# Nanobody mutations against a ParE-like toxin

The target is a type II bacterial toxin-antitoxin system ParE-like toxin domain-containing protein from Pseudomonadota.

Target sequence: MKPNYKPPFSRFVKKAHKPLQLAIEDAVEEICENPEIGEAKVGDLTGIWVYKFKFNRQEYLVAYRPPTPVETEQGAKVELLIIDFYQVGSHENFYDELKRYLRAEG

Starting nanobody, numbered sequentially: EVQLVESGGGLVQAGGSLRLSCAASGSIGNRFLRRWYRQAPGKQRELVASIFRKGSTNYVDSVKGRFTISRDNAENTLYLQMNSLKPEDTAVYYCWDITFYDINVEYWGQGTQVTVSS

In silico complex, binder last:
């Protein structure tokens, strides 16, 4: 699958130092190889998945949307499908910021 | 700016081998996800092989066991070793790269022709 990075995700990565950027890149690779590795969210975040990883004893979250069954049927091959990456960051205020972004986008 | 230049294509008889190379220019840092694509005349461009920065690989079923994707990070070069070539492998082969930090920027090579005669 091919990643597509939304502005909040890209802004965080651009500000992170190189070792953290590499850790985030590793997380994106794991999600692209197995989109079900994260936890599917419900309610206001339905359709969003969250993957957690640790770096330097701090937990980081990655919010993403894997392809839907409809989008999978439109794609000829799984490798051509897109995963949207919405946000990456530490746990503090993560979900509130994510919800604010999704409301403004939508 | 990143430029991708493929080489190593040519005309080969069925059962033969070719090694494709993709040289990357420019400062890219760690290359996250790199791929080979191919496009036969009158067909859509299709994925052939993928390699991630950590070395995980994936192949389309029609080339498994015959093709090997690899990379040399010191030379910023991507390879496709193609063995047991078939006429069905005839296509223009494209190198593809996506950076982790350039907001959804994809880089494509210009392509190299591979022609497998029977």
């Amino acid at each position: 699958m091919k990643p597509n990075y939304k502005p909040p995700f890209s802004r965080f990565v651009k500000k992170a130092h190189k070792p953290l950027q590499l850790a985030i890149e590793d997380a994106v690779e794991e999600i692209c190889e197995n989109p079900e590795i994260g936890e599917a969210k419900v309610g206001d975040l339905t359709g969003i998945w969250v993957y957690k990883f640790k770096f330097n004893r701090q937990e980081y979250l990655v919010a993403y949307r894997p392809p839907t069954p409809v989008e999978t049927e439109q794609g000829a091959k799984v490798e051509l499908l897109i995963i949207d990456f919405y946000q990456v960051g530490s746990h503090e205020n993560f979900y509130d910021e994510l919800k604010r972004y999704l409301r403004a986008e939508g | 700016e990143v430029q991708l230049v493929e080489s190593g294509g040519g005309l080969v008889q069925a059962g033969g081998s070719l090694r494709l190379s993709c040289a990357a220019s420019g400062s890219i840092g760690n290359r996250f996800l790199r791929r080979w694509y191919r496009q036969a005349p009158g067909k859509q461009r299709e994925l052939v092989a993928s390699i991630f920065r950590k070395g995980s690989t994936n192949y389309v079923d029609s080339v498994k066991g015959r093709f090997t994707i690899s990379r040399d990070n010191a030379e910023n070069t991507l390879y496709l070793q193609m063995n047991s070539l078939k006429p069905e492998d005839t296509a223009v082969y494209y190198c593809w790269d996506i950076t982790f930090y350039d907001i959804n920027v994809e880089y494509w090579g210009q392509g190299t022709q591979v022609t497998v005669s029977s």

All structures and binding outcomes here are predictions, with designs ranked by a model's interface score rather than by experiment.

## CDR2 and CDR3

Trial 1, R53M in CDR2, ranks lower than its parent, the starting design. Binder Arg53 lies against target Leu22 and forms salt bridges with Glu25 and Asp26. The variant cannot be placed reliably, plausibly because neutral methionine cannot pair with these acids.

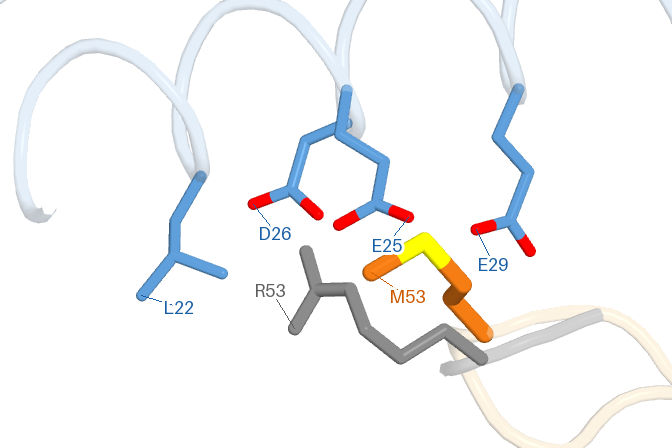
R53M overlaid on the parent's pose near target Glu25 and Asp26, with the old side chain gray, the new orange and the target blue. These views use one predicted model apiece and draw its polar contacts as dashes; the text goes by what most predictions agree on, which may be fewer bonds.

In trial 2, F100N+N104R in CDR3 is inferior by the score. Binder Phe100 covers a largely hydrophobic patch of target Tyr5, Phe9, Val13, Ile24, Glu25 and Val28, while binder Asn104 hydrogen-bonds to the Tyr5 backbone. No dependable pose emerges, and either replacement could be responsible.

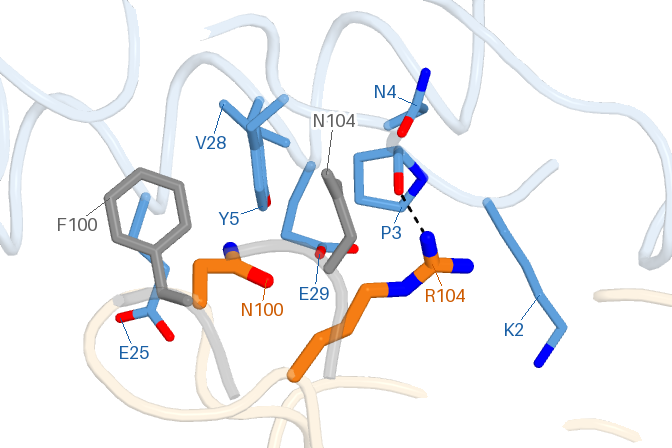
F100N+N104R near target Tyr5, Glu25 and Val28.

Trial 3, I98M in CDR3, ranks higher and becomes the parent. Isoleucine only grazes target Pro3, whereas methionine rests against both Lys2 and Pro3, probably helped by its longer, unbranched chain. The binder also gains contacts with target Glu33, Lys77 and Leu80, though its Lys54 loses a salt bridge to Glu30.

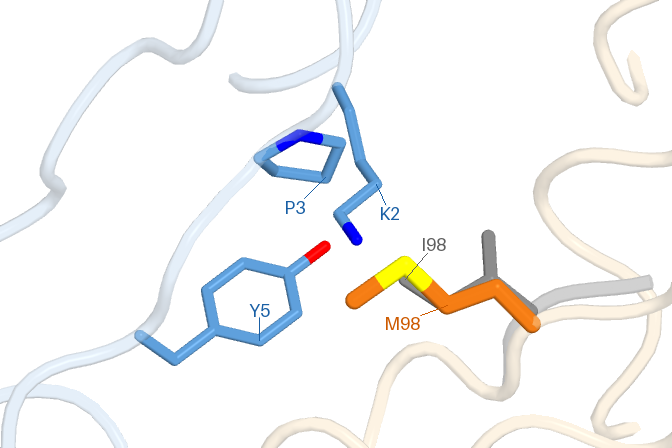
I98M beside target Lys2, Pro3 and Tyr5.

With R53K+I103M, trial 4 is far superior by the score, and both mutations carry forward. Binder Lys53 keeps the salt bridge to target Glu25 but not Asp26. In CDR3, Ile103 only brushes target Tyr5 and Ser10, while methionine settles against both and reaches Val13. Fuller coverage may explain the gain, but neither mutation is tested alone.

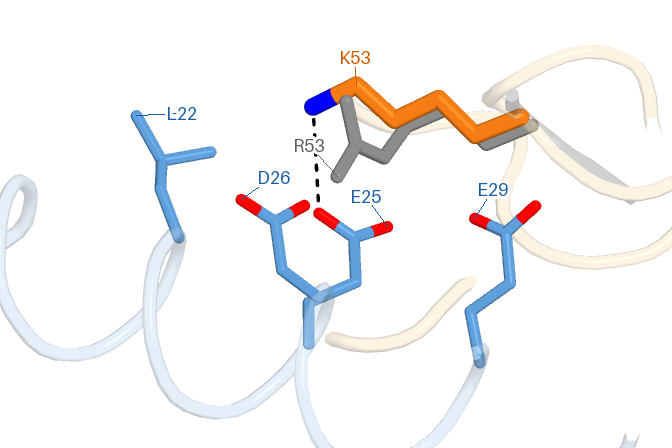
R53K beside target Glu25 and Asp26.

## The hydrophobic patch and its acidic rim

Trial 5, F32M+F100K, ranks far lower than the parent. In CDR1, Phe32 leans on target Glu25, Val28 and Glu29, but methionine holds no lasting contact. Binder Lys100 merely skims target Tyr5, and the pose moves. A charged group probably suits this patch poorly, although two rings are lost at once.

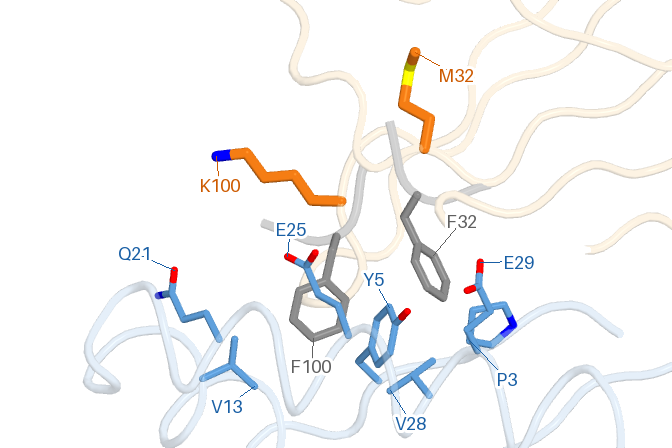
F32M+F100K near target Tyr5, Val13, Glu25 and Val28.

K54F+F100L, trial 6, is far inferior by the score. In CDR2, Phe54 still touches target Asp26 and Glu29 but lacks lysine's salt bridge to the former and backbone hydrogen bond to the latter. Binder Leu100 misses target Phe9, Ile24 and Val28, suggesting that a smaller hydrophobic group cannot span the patch.

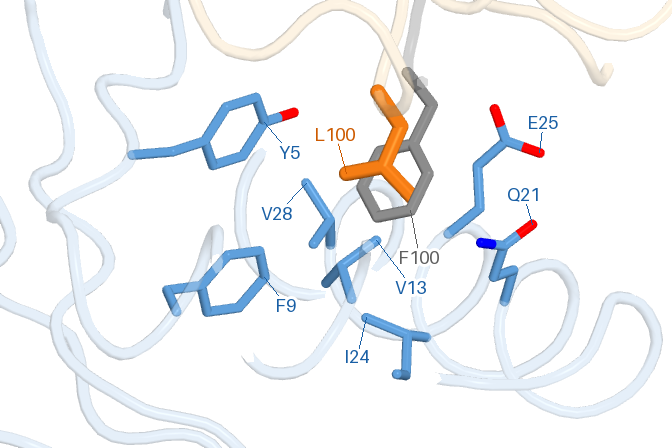
F100L among target Tyr5, Phe9, Ile24 and Val28.

Trial 7 combines F32K+M98I and ranks far lower. Binder Lys32 finds no stable partner despite the nearby acids, and Ile98 returns to grazing target Pro3. The reversion undoes trial 3's mutation, and losing the ring probably adds to the cost.

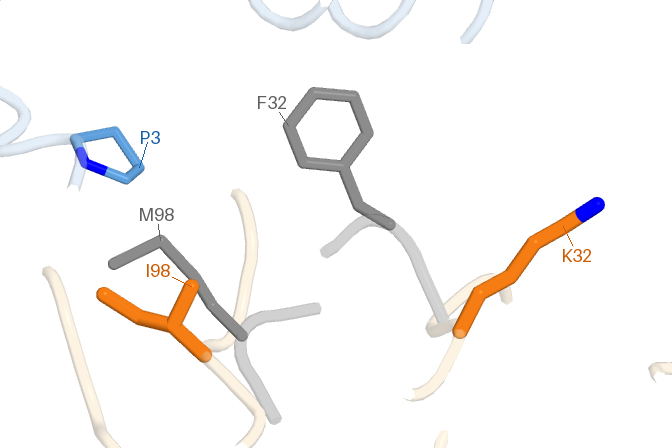
F32K+M98I near target Pro3, with the parent overlaid on the new pose.

In trial 8, L33I+K53L is far inferior by the score. CDR1 position 33 loses its faint contact with the target's N-terminus. Binder Leu53 meets target Leu22 and makes a backbone hydrogen bond to Asp26, but the Glu25 salt bridge disappears. The binder shifts and its Phe32 disengages. Together with trial 1, this suggests that position 53 needs a positive charge.

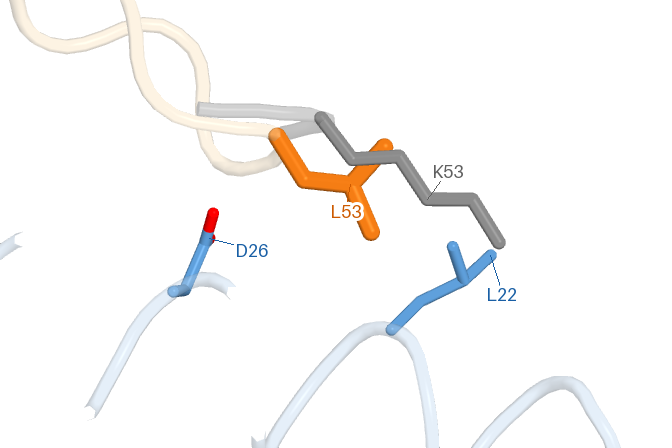
K53L near target Leu22 and Asp26, with the parent superposed on the new pose.

## CDR2 along the acidic helix

Trial 9, K54R, ranks about level with the parent, so lysine stays. Arginine exchanges the salt bridge to target Asp26 for bridges to Glu29 and Glu30, keeping the backbone hydrogen bond. This row of acids seems to offer a flexible cation interchangeable partners.

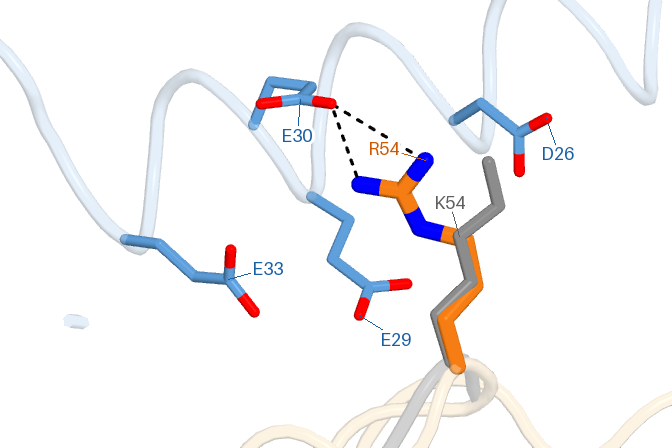
K54R beside target Asp26, Glu29 and Glu30.

F52Y+N104D ranks far lower in trial 10. Binder Tyr52 retains phenylalanine's contacts with target Glu29 and Cys32, adding Glu33 and a hydrogen bond to the Met1 backbone. Binder Asp104 loses its hold on target Tyr5 and only brushes Asn4. That loss looks the likelier cause, though it is not isolated.

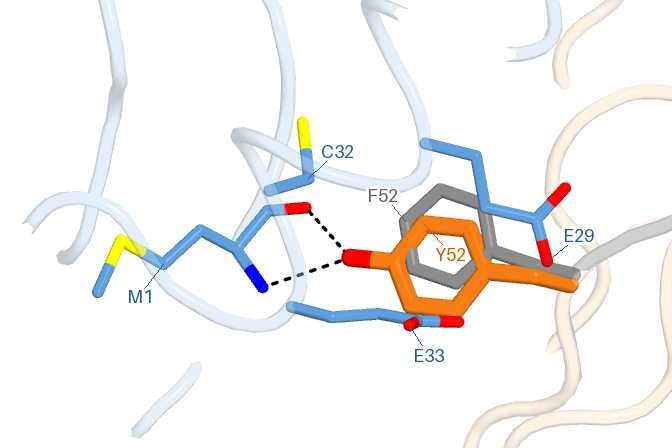
F52Y near target Met1, Glu29, Cys32 and Glu33.

Trial 11, G55E+S56V, is essentially tied by the score, and the parent stands. Binder Gly55 hardly reaches target Glu29, and glutamate makes no persistent contact. Binder Val56 touches target Glu33 as serine does. Both positions appear peripheral and fairly tolerant.

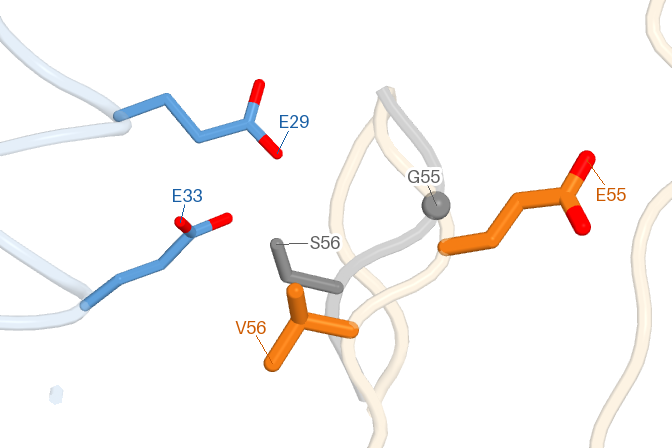
G55E+S56V near target Glu29 and Glu33.

## CDR1 and the target's N-terminus

Trial 12, R35H+G55A, is far inferior by the score. Binder Arg35 lightly touches target Met1, Lys2 and Glu79, and neither new residue holds a contact. The pose changes, pulling binder Phe32 off the helix. The faint original contacts do not explain so large a drop.

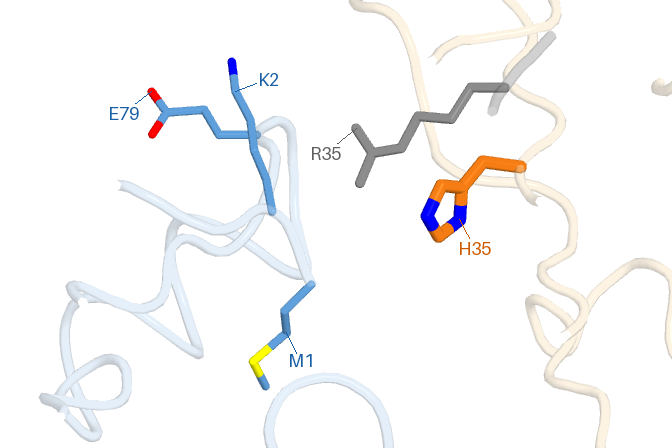
R35H near target Met1, Lys2 and Glu79.

With F32N+K54N, trial 13 ranks far lower. Binder Asn32 only grazes target Glu25, and binder Asn54 scarcely reaches Asp26. The binder moves, and its Lys53 loses the Glu25 salt bridge. Short, neutral amides apparently replace neither a ring's surface nor lysine's reach and charge.

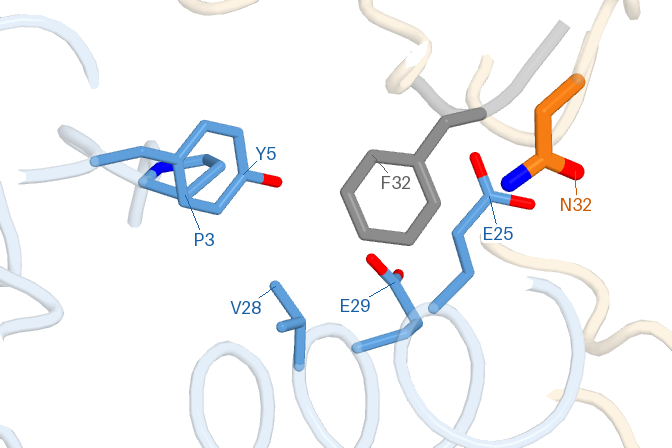
F32N near target Glu25, Val28 and Glu29.

L33Q+N104I, trial 14, is far inferior by the score, and the model cannot settle on a pose. In the parent, Leu33 makes only glancing contacts, whereas Asn104 bonds to the backbone of target Tyr5. Losing that amide may matter, as in trial 10, but a polar residue at 33 could also contribute.

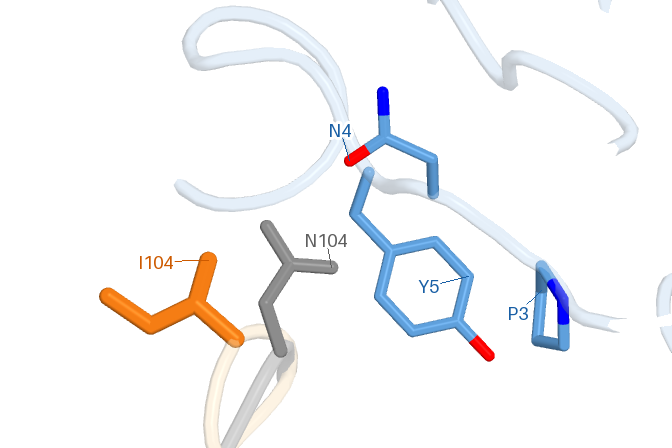
N104I beside target Pro3, Asn4 and Tyr5.

## The aromatic side chains

Trial 15, F32Y+F52W, ranks lower. Binder Tyr32 gains target Pro3 and a hydrogen bond to Tyr5 but gives up Val28 and Glu29. Binder Trp52 preserves the contacts with target Glu29 and Cys32. The added hydroxyl may draw the ring at 32 away from the helix.

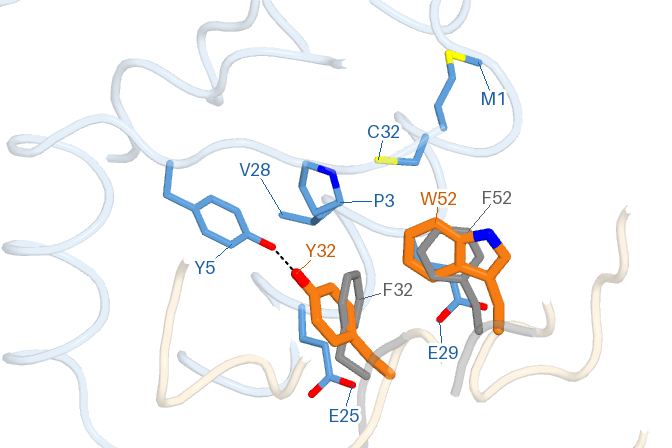
F32Y+F52W near target Tyr5, Val28, Glu29 and Cys32.

In trial 16, F100L+Y101W is far inferior by the score. Binder Trp101 meets target Lys18 and Gln21 just as tyrosine does. Binder Leu100 again misses target Phe9, Ile24 and Val28, and binder Met103 lets go of Tyr5 and Val13. The leucine, shared with trial 6, is the likelier cause.

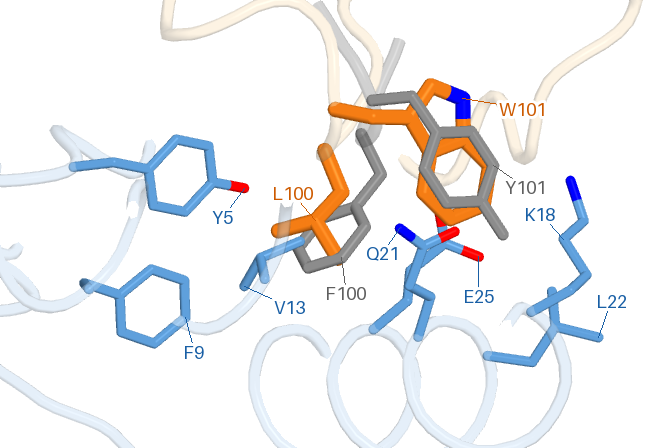
F100L+Y101W near target Phe9, Val13, Lys18 and Gln21.

Trial 17, F52W+Y101L, ranks higher and becomes the parent. Binder Trp52 keeps target Glu29 and Cys32 and adds a hydrogen bond to Glu33, which phenylalanine's ring cannot donate. Binder Leu101 retains target Gln21 but drops Lys18, while binder Lys54 gains a bridge to Glu30. The new hydrogen bond, absent in trial 15, may help, but credit cannot be assigned to either mutation.

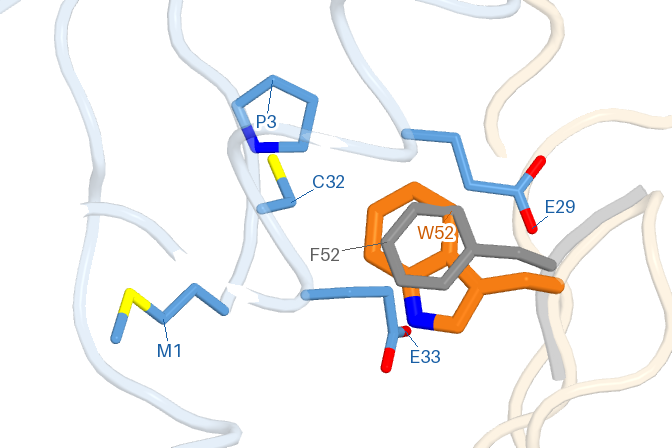
F52W beside target Glu29, Cys32 and Glu33.

## CDR3 beside target Ser10 and Val13

R35V+M103A, trial 18, ranks far lower than the new parent. Binder Arg35 now hydrogen-bonds to the backbone of target Glu79, whereas valine only skims Leu80. Binder Ala103 keeps target Tyr5 but falls short of Ser10 and Val13. Lost reach at either position could explain the drop.

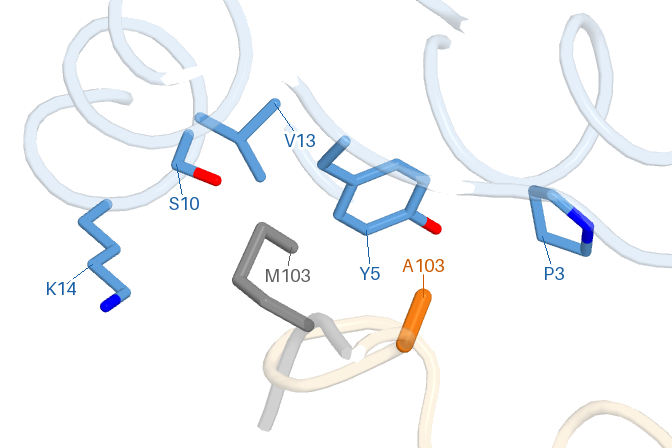
M103A near target Tyr5, Ser10 and Val13.

Trial 19, K53R+M103G, is inferior by the score. Binder Arg53 recovers the salt bridge to target Asp26, but binder Gly103 retains only a trace of contact with Tyr5, and binder Phe100 loses Val28. The extra bridge apparently cannot offset the lost packing.

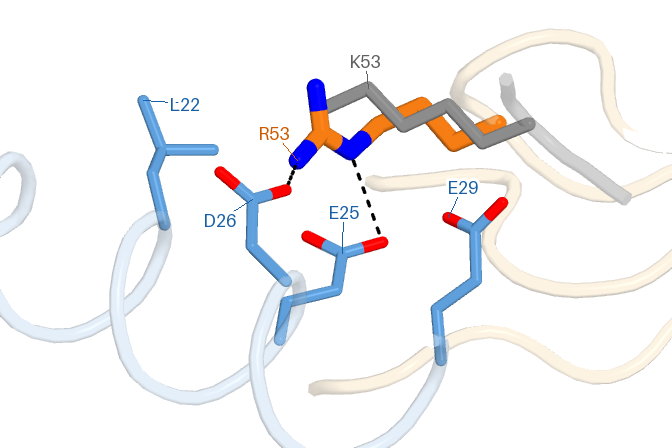
K53R beside target Leu22, Glu25 and Asp26.

## The whole interface

The best design comes from trial 17 and carries F52W+R53K+I98M+Y101L+I103M. It ranks far higher than the start, and its interface is predicted with confidence.

Final sequence: EVQLVESGGGLVQAGGSLRLSCAASGSIGNRFLRRWYRQAPGKQRELVASIWKKGSTNYVDSVKGRFTISRDNAENTLYLQMNSLKPEDTAVYYCWDMTFLDMNVEYWGQGTQVTVSS

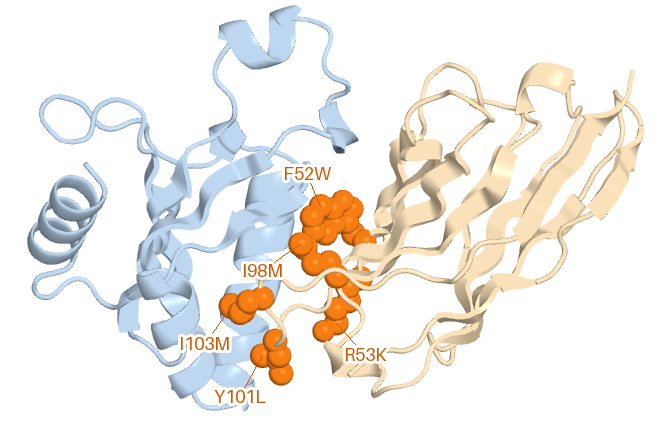
The final complex, with the target pale blue, the binder pale orange and side chains that differ from the start as orange spheres.

The predictions favor a binder with a hydrophobic core: Phe100 spanning the patch around target Phe9 and Val28, Phe32 against the acidic helix, Met98 at target Lys2 and Pro3, and Met103 at target Tyr5, Ser10 and Val13. Around that core, they favor positive charges at binder positions 53 and 54, with lysine or arginine about equal at 54. Binder Trp52, Asn104 and Arg35 supply hydrogen bonds to target Glu33, Tyr5 and Glu79, respectively.

The predictions argue against shrinking the core side chains or making them polar, neutralizing 53 or 54, and replacing Arg35 or Asn104. Most of this evidence comes from paired mutations, so the individual preferences remain inferences.